Target: DUF3793 family protein from Atopobiaceae: MSGNDALEVRRTFGVLEGCDEAESELCREFAETLVRRASAVICGAKPVALYSWCVRDAREMWPESVLEAKLGELFEVYRAALRDHGLEIEPLHFSRSRVMTMAYRPRLVEDVLSDPRNRAFLARSGYCVDGAEGLVRSMRLRLLAFYQTREKDACTCSKAAAHGFPASSEQGFPHEMGLLFGYPLEDVRGFISGGKATCRGAWISYGDVAKSRRRFEALSRIERECRGRYRAGATLGALLESA

Starting nanobody, numbered sequentially along the chain: EVQLQASGGGLVQAGGSLRLSCAASGRTDDSDTMAWFRQAPGKEREFVTAINELFDSTSYTDSVKGRFTISRDNAKNTVYLEMNSLKPEDTAVYYCATSEGNYPFGGFDENAYNYWGQGTQVTVSS

Structure prediction before any mutation:
């Protein structure tokens, strides 16, 4: 179950019809990376995943402008196909042969907002809480500002203002987004406030140890099972439909 | 597939310093979270430190805070562990690892890591 998986994904999602071997490999790498890095989102266990996708091999095969165009087309085709399965995907930032990618399920983002305590916390932190679309927009803007600030070497603050985004005076990652990565509010608050950790796993817990360890183990199992099914030959479409 | 090569271990006297390196090769998109674990003789492997490039974050176990520093050279896809003020208790085989998941404020559980280096011995004499 090797080259047929890449071809089946292309046929299912209509990406790169009649493409050469290098384009076929790019599509396969996209799907493999998505499954590996966003398996918990694919399987419906987390609202949002952020990951990077290294395209160094493709960068060596194509000039940068050609690669950017191929990546743009690839993301558009996959975005359209994945939406039919309730999954959104978008590139946030391309730098140094890496595509920073966000994968999310709008329905699970709505679930985060359905808890009034989460909604109040996010609102006090300056996020739009009217619905999943507004919340993701708020998240996207903060992530873009964070990554743009990291890329500036000797750039003045006026450049950030010129892009129409608020200049980030915080310069750190917006930690309140832990709710969107599926972390409990208690643990997000505990981290931000500098509280006393109770245990550590996939994240830092500030609550009940036994409950937290069960959550860490459940997440790990879901990720392993999703990845295992893919390696055994399941298509991306099949993984999405079983959720 | 990611391959990890750890190096830089050795024998050092208490109070001394060492620098470990972990070079990743192969498919490097798995390197967003890279970590060091260690295993002392007769003990379970334990978390030491992790770095995540995507979130610009680091995590340390309490016993090494202030003495150890993790850093990353993205151009070389290499992670370093600077170990200062070494103690005999730091004697262990040090393993580097990388995770397929992203853990902005975590990654302490060895079960979160999918690829492991062969390890490098650090021995701190009194």

Every structure and every binding outcome here was computed; none was measured.

N102D: a worse binder, by prediction. N102 sat in the binder's CDR3, where its side chain hydrogen-bonded to the backbone of the target's L50. D102 made only slight contact with L50, the modelled pose shifted, and D32 in CDR1 lost its hydrogen bond to the backbone of the target's S52. The edit replaced a neutral amide with a negative charge at nearly the same size, so the amide itself probably mattered. The starting design remained the incumbent.

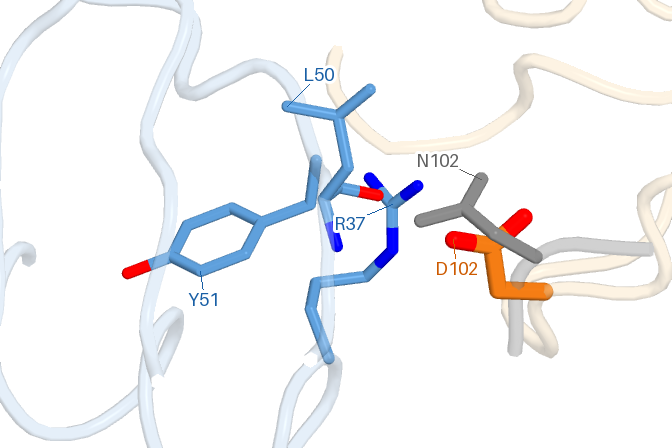
Close-up of N102D, with the old side chain in gray, the new one in orange and target residues R37, L50 and Y51 in blue. Only one of the repeated predictions is pictured each time, with dashes for its possible hydrogen bonds; some don't hold up in repeat predictions, and the text doesn't count them.

The complex between the target and the variant carrying D30Y and F105Y was predicted to bind more tightly than the incumbent. In CDR1, D30 had formed salt bridges with the target's R36 and R37, while Y30 only grazed R37. In CDR3, F105 had packed on F173, H175, Y183 and F191 and shared a backbone hydrogen bond with I204. Y105 kept H175, Y183 and F191 and gained a hydrogen bond to H175, but lost F173 and the I204 bond. Tyrosine's hydroxyl may have helped at 105 by adding polarity to an aromatic ring, though the paired edits leave the credit unassigned. Both were carried forward.

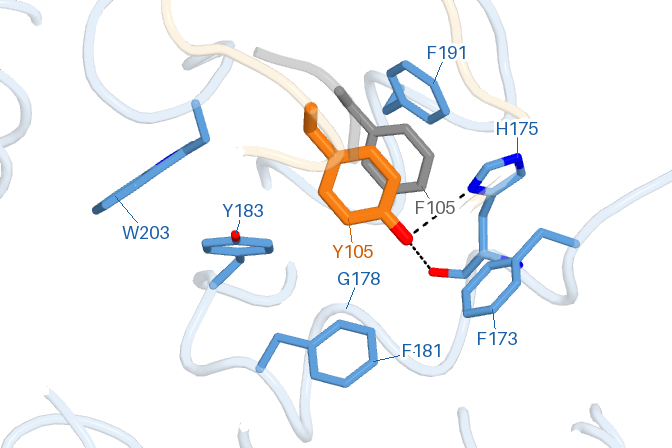
Close-up of F105Y, with target residues F173, H175, G178, F181, Y183, F191 and W203.

G106H left the binder's predicted hold on the target looser than the incumbent's. G106, in CDR3, lay lightly against the target's G201, A202 and W203; H106 touched only G201, and only slightly. Elsewhere, the binder's D62 lost a salt bridge with R200, while P104 picked up packing on F181. The likely problem was bulk, since histidine put a ring where glycine had no side chain at all. The edit was dropped.

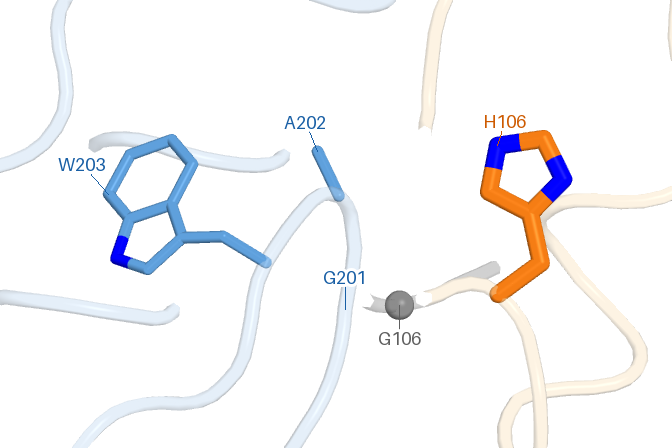
Close-up of G106H, with target residues G201, A202 and W203.

With L54Y and D56E made together in CDR2, binding was expected to decrease relative to the incumbent. L54 had packed on the target's L50, Y51 and M100, with a hydrogen bond from its backbone to Y147. Y54 kept that bond and M100 but lost L50 and Y51. E56 exchanged D56's packing on F146 for packing and a salt bridge with R150. Farther off, F55 lost F181, P104 lost Y183 and D62 lost its salt bridge with R200. Tyrosine's larger, more polar side chain may have suited the leucine's place poorly, but this pair could not settle which edit did the harm. Neither was kept.

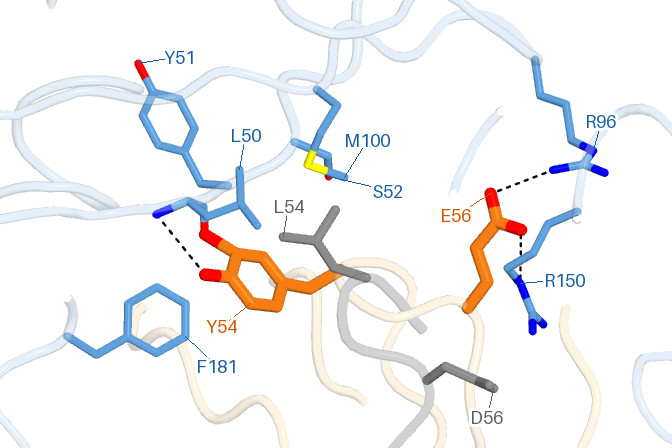
Close-up of L54Y and D56E, with target residues L50, Y51, S52, R96, M100, R150 and F181.

P104L: a better binder, by prediction. P104, in CDR3, had packed only on the target's Y183. L104 packed on both F173 and Y183, and its backbone formed a hydrogen bond to Y183. D56 also came to pack on R150. Leucine's longer, flexible greasy side chain probably covered more of this aromatic patch than proline's compact ring. The edit was carried forward, joining D30Y and F105Y.

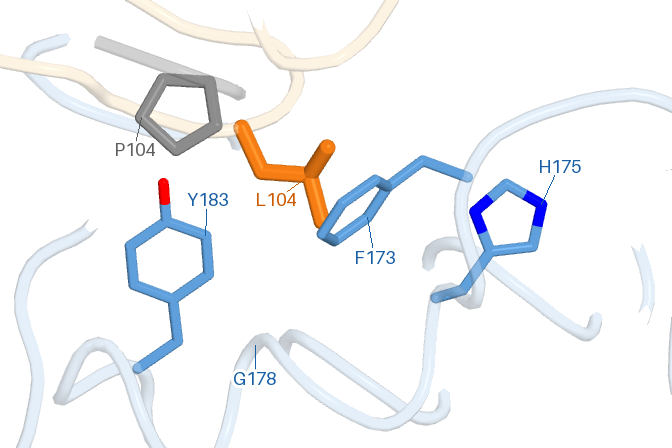
Close-up of P104L, with target residues F173, H175, G178 and Y183.

The complex between the target and the D56E variant was predicted to bind about as tightly as the incumbent. D56 had packed on the target's F146 and R150; E56 kept both and added a salt bridge with R150. Against that, the neighboring E53 lost the hydrogen bond from its backbone to R150, so gain and loss may have offset each other. The result also casts suspicion on L54Y for the earlier paired loss, although P104L had since changed the background. D56 stayed.

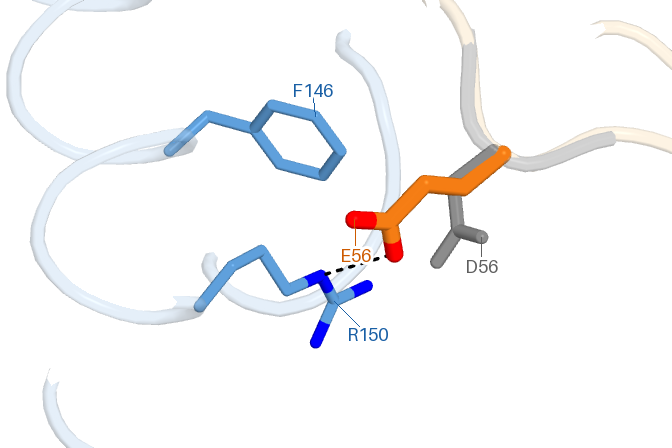
Close-up of D56E, with target residues F146 and R150.

R27E and L54E together left the binder's predicted hold on the target looser than the incumbent's. In CDR1, residue 27 had no steady target contact before or after. In CDR2, E54 kept M100 and the backbone bond to Y147 and gained a salt bridge with the target's R98, but lost L50 and Y51. D32 meanwhile lost its own salt bridge with R98 and both hydrogen bonds to S52, to the backbone and to the side chain. Y105 gained a hydrogen bond to the backbone of H175 and packing on W203. A plausible reading is that the new acid at 54 competed with D32 for R98. Neither edit was kept, and the pair left their shares open.

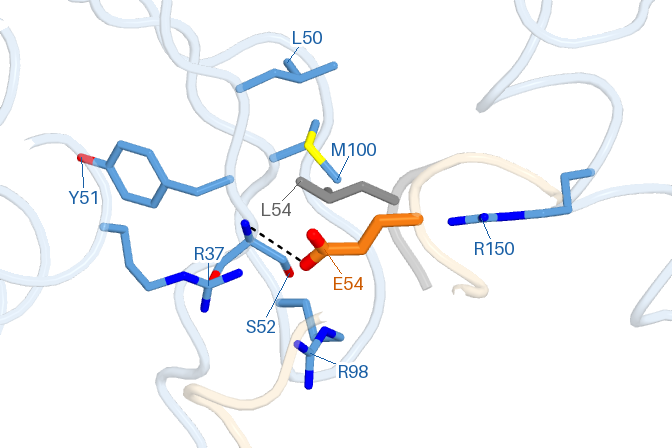
Close-up of L54E, with target residues R37, L50, Y51, S52, R98, M100 and R150.

With E53D and S99N made together, binding was expected to decrease sharply relative to the incumbent. E53, in CDR2, lost the hydrogen bond from its backbone to the target's R150, and D53 made no steady contact. S99, in CDR3, had none before the edit, and N99 had none after. The pose shifted, and E100 lost its packing on R227. These contacts do not explain so large a drop: D56E had cost the same R150 bond with little predicted effect. Both edits were dropped, with the blame undivided.

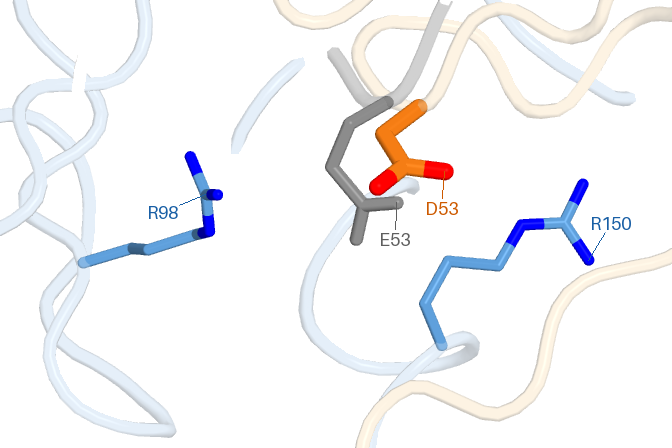
Close-up of E53D, with target residues R98 and R150.

D32V: a much worse binder, by prediction. D32, in CDR1, hydrogen-bonded to both the backbone and side chain of the target's S52 and formed a salt bridge with R98. V32 merely packed on R37. E53 took up a hydrogen bond to S52 and a salt bridge with R98, yet F55 lost F181, E100 lost R36, and F108 lost its backbone hydrogen bond with G201. Valine has neither charge nor a polar group in its side chain, so it could not replace what the aspartate had offered. D32 was retained.

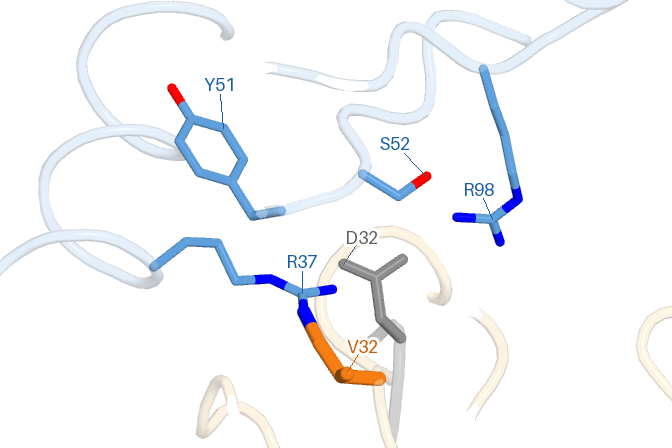
Close-up of D32V, with target residues R37, Y51, S52 and R98.

The complex between the target and the variant carrying S31G and Y115T was predicted to bind about as tightly as the incumbent. S31, in CDR1, brushed the target's R37, and G31 did the same. Y115, in CDR3, had just reached R231; T115 made no steady contact. L104 gained packing on H175 while E100 lost R227. Both positions probably lay at the edge of the interface, where little depended on the side chain. Neither edit was adopted.

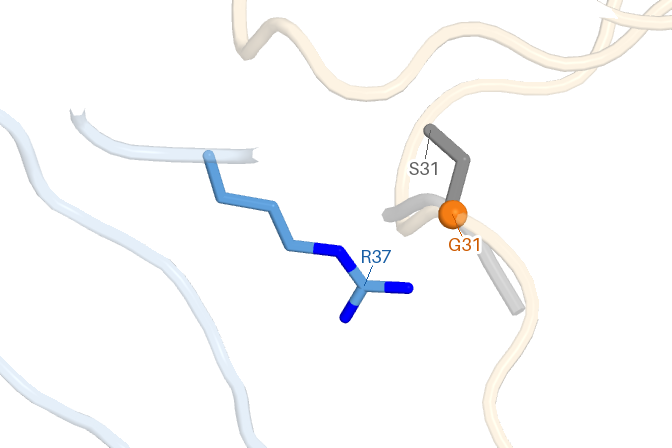
Close-up of S31G, with target residue R37.

L54E, now made alone, left the binder's predicted hold on the target much looser than the incumbent's. E54 again lost packing on the target's L50 and Y51, keeping M100 and the backbone bond to Y147. It formed a hydrogen bond to S52 this time, with no salt bridge to R98. D32 lost its hydrogen bond to the backbone of S52, and E100 lost R227. A charged side chain was likely a poor substitute for a greasy one here. The edit was harmful by itself, so R27E was not needed to account for the earlier loss. L54 stayed.

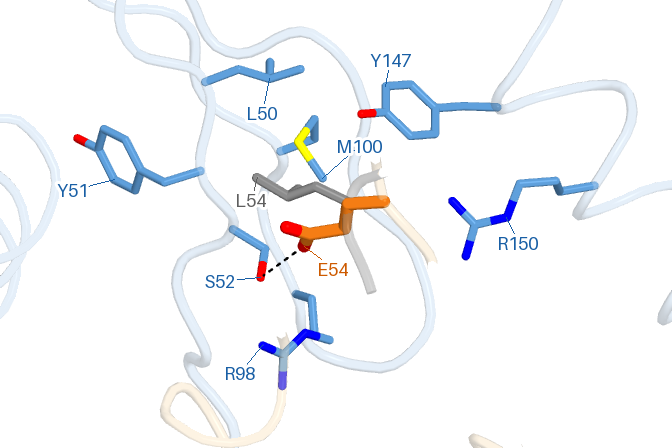
Close-up of L54E, with target residues L50, Y51, S52, R98, M100, Y147 and R150.

With G106A, binding was expected to decrease sharply relative to the incumbent. G106's light touches on the target's G201, A202 and W203 disappeared. R27 gained a salt bridge with E32, and N102 a hydrogen bond from its backbone to K46, but E100 lost R36 and G107 lost its backbone hydrogen bond with G201. With H106 also predicted to be worse, even a methyl group seemed too much at this position. The glycine was kept.

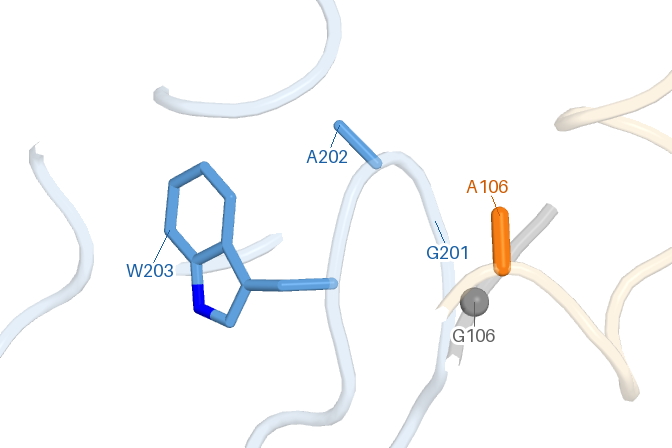
Close-up of G106A, with target residues G201, A202 and W203.

Y30M: no real change in predicted binding. Y30, in CDR1, had only grazed the target's R37 and R98, and M30 did the same. The aromatic ring was apparently not essential here. The incumbent kept Y30.

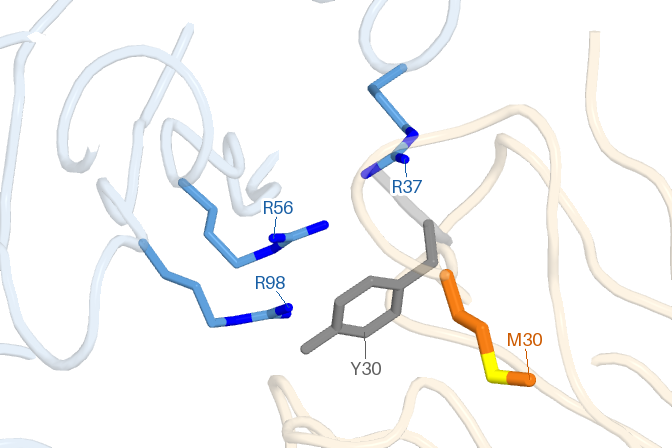
Close-up of Y30M, with target residues R37, R56 and R98.

The complex between the target and the D109R variant was predicted to bind less tightly than the incumbent. D109, in CDR3, had lain lightly near the target's R200, G201, A202, R213 and F216. In a different modelled pose, R109 packed on E170 and F191, formed a salt bridge with E170, and hydrogen-bonded to the backbone of F191. A positive charge would probably have been repelled by R200 and R213 in the old position, and the new contacts did not make up the loss. D109 was retained.

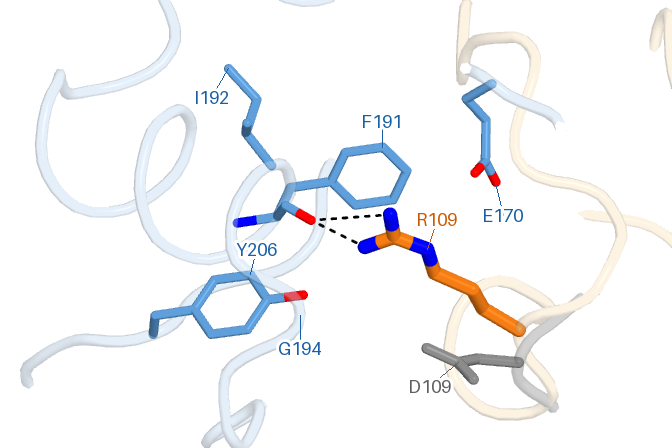
Close-up of D109R, with the old binder laid onto the new pose and target residues E170, F191, I192, G194 and Y206.

D32Y left the binder's predicted hold on the target much looser than the incumbent's. Y32 kept a hydrogen bond to the backbone of the target's S52 and packed on R37 and Y51, but lost the bond to the S52 side chain and the salt bridge with R98. E100 also lost R227, and G107 its backbone hydrogen bond with G201. Like V32, Y32 lacked the negative charge to pair with R98, which probably mattered more than the added packing. D32 stayed again.

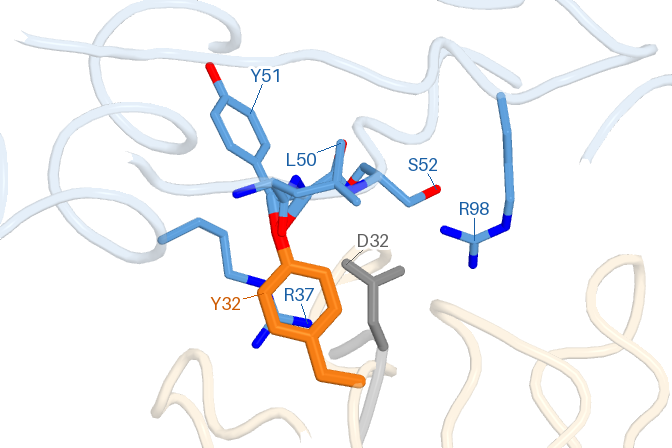
Close-up of D32Y, with target residues R37, L50, Y51, S52 and R98.

With L104I, binding was expected to decrease relative to the incumbent. I104 packed on the target's F181 and Y183 but lost F173 and the hydrogen bond from L104's backbone to Y183. F108 also lost its backbone hydrogen bond with G201. Leucine and isoleucine are equally greasy and equal in size, so the shape of the side chain was the likelier issue. L104 was kept.

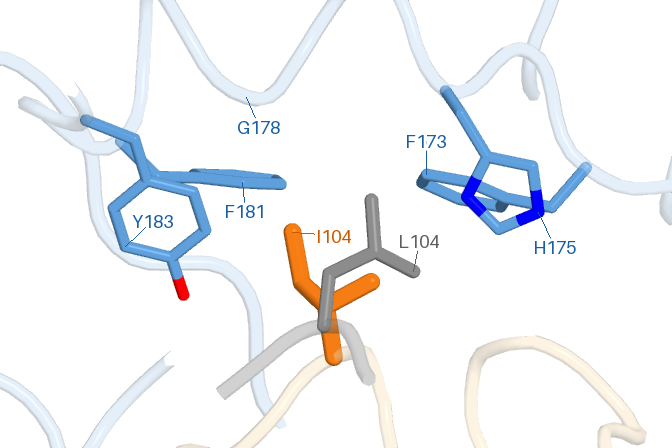
Close-up of L104I, with target residues F173, H175, G178, F181 and Y183.

A112L: a much better binder, by prediction. A112, in CDR3, had no steady contact with the target, whereas L112 packed on A202. Y103 gained packing on E223, while E100 lost R227. The larger greasy side chain probably buried surface that alanine was too small to reach. The edit was carried forward.

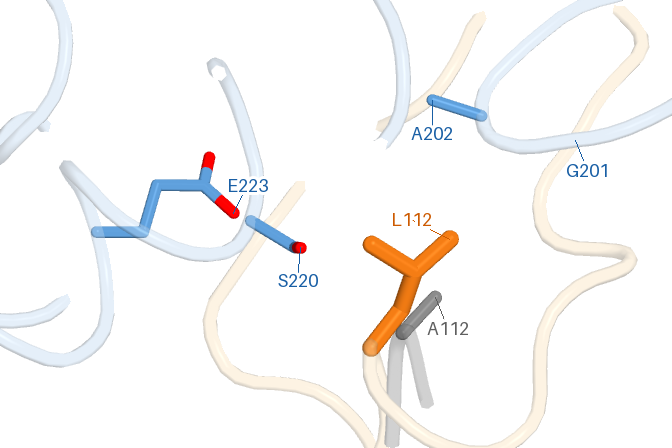
Close-up of A112L, with target residues G201, A202, S220 and E223.

That made the best design the one combining D30Y, F105Y, P104L and A112L, predicted to bind far more tightly than the starting nanobody.

Best design: EVQLQASGGGLVQAGGSLRLSCAASGRTDYSDTMAWFRQAPGKEREFVTAINELFDSTSYTDSVKGRFTISRDNAKNTVYLEMNSLKPEDTAVYYCATSEGNYLYGGFDENLYNYWGQGTQVTVSS

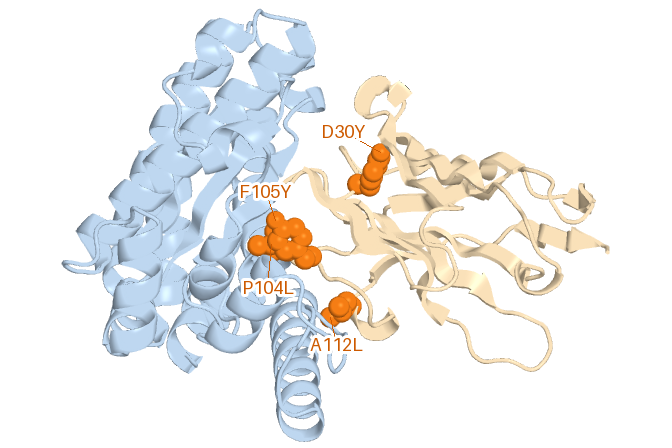
The whole final complex, with the target in pale blue, the binder in pale orange and the side chains that differ from the start as orange spheres.

For this target, the predictions favor an acid at binder position 32, facing S52 and R98; neither valine nor tyrosine replaced it. They favor leucine at 54, against L50, Y51 and Y147: glutamate was harmful alone, and tyrosine was suspect, though tested only alongside D56E. In CDR3, leucine at 104 suited the patch around F173 and Y183 better than proline or isoleucine, and leucine at 112 added useful cover on A202. Asparagine at 102 was preferred to aspartate for reaching L50. Tyrosine at 105 belonged to a favorable pair, so its own value remains unproven.

Position 106 is best left as glycine, since alanine and histidine both weakened predicted binding. Arginine should be avoided at 109, near the target's R200 and R213. E53 is safest unchanged, although its one edit was tested together with S99N. Positions 30 and 56 appear more forgiving: tyrosine and methionine were predicted to be nearly equal at 30, as were aspartate and glutamate at 56. S31G and Y115T were tolerated as a pair. Overall, the predictions favor greasy side chains over the target's hydrophobic patches, acids facing its arginines, and no added bulk at glycine 106.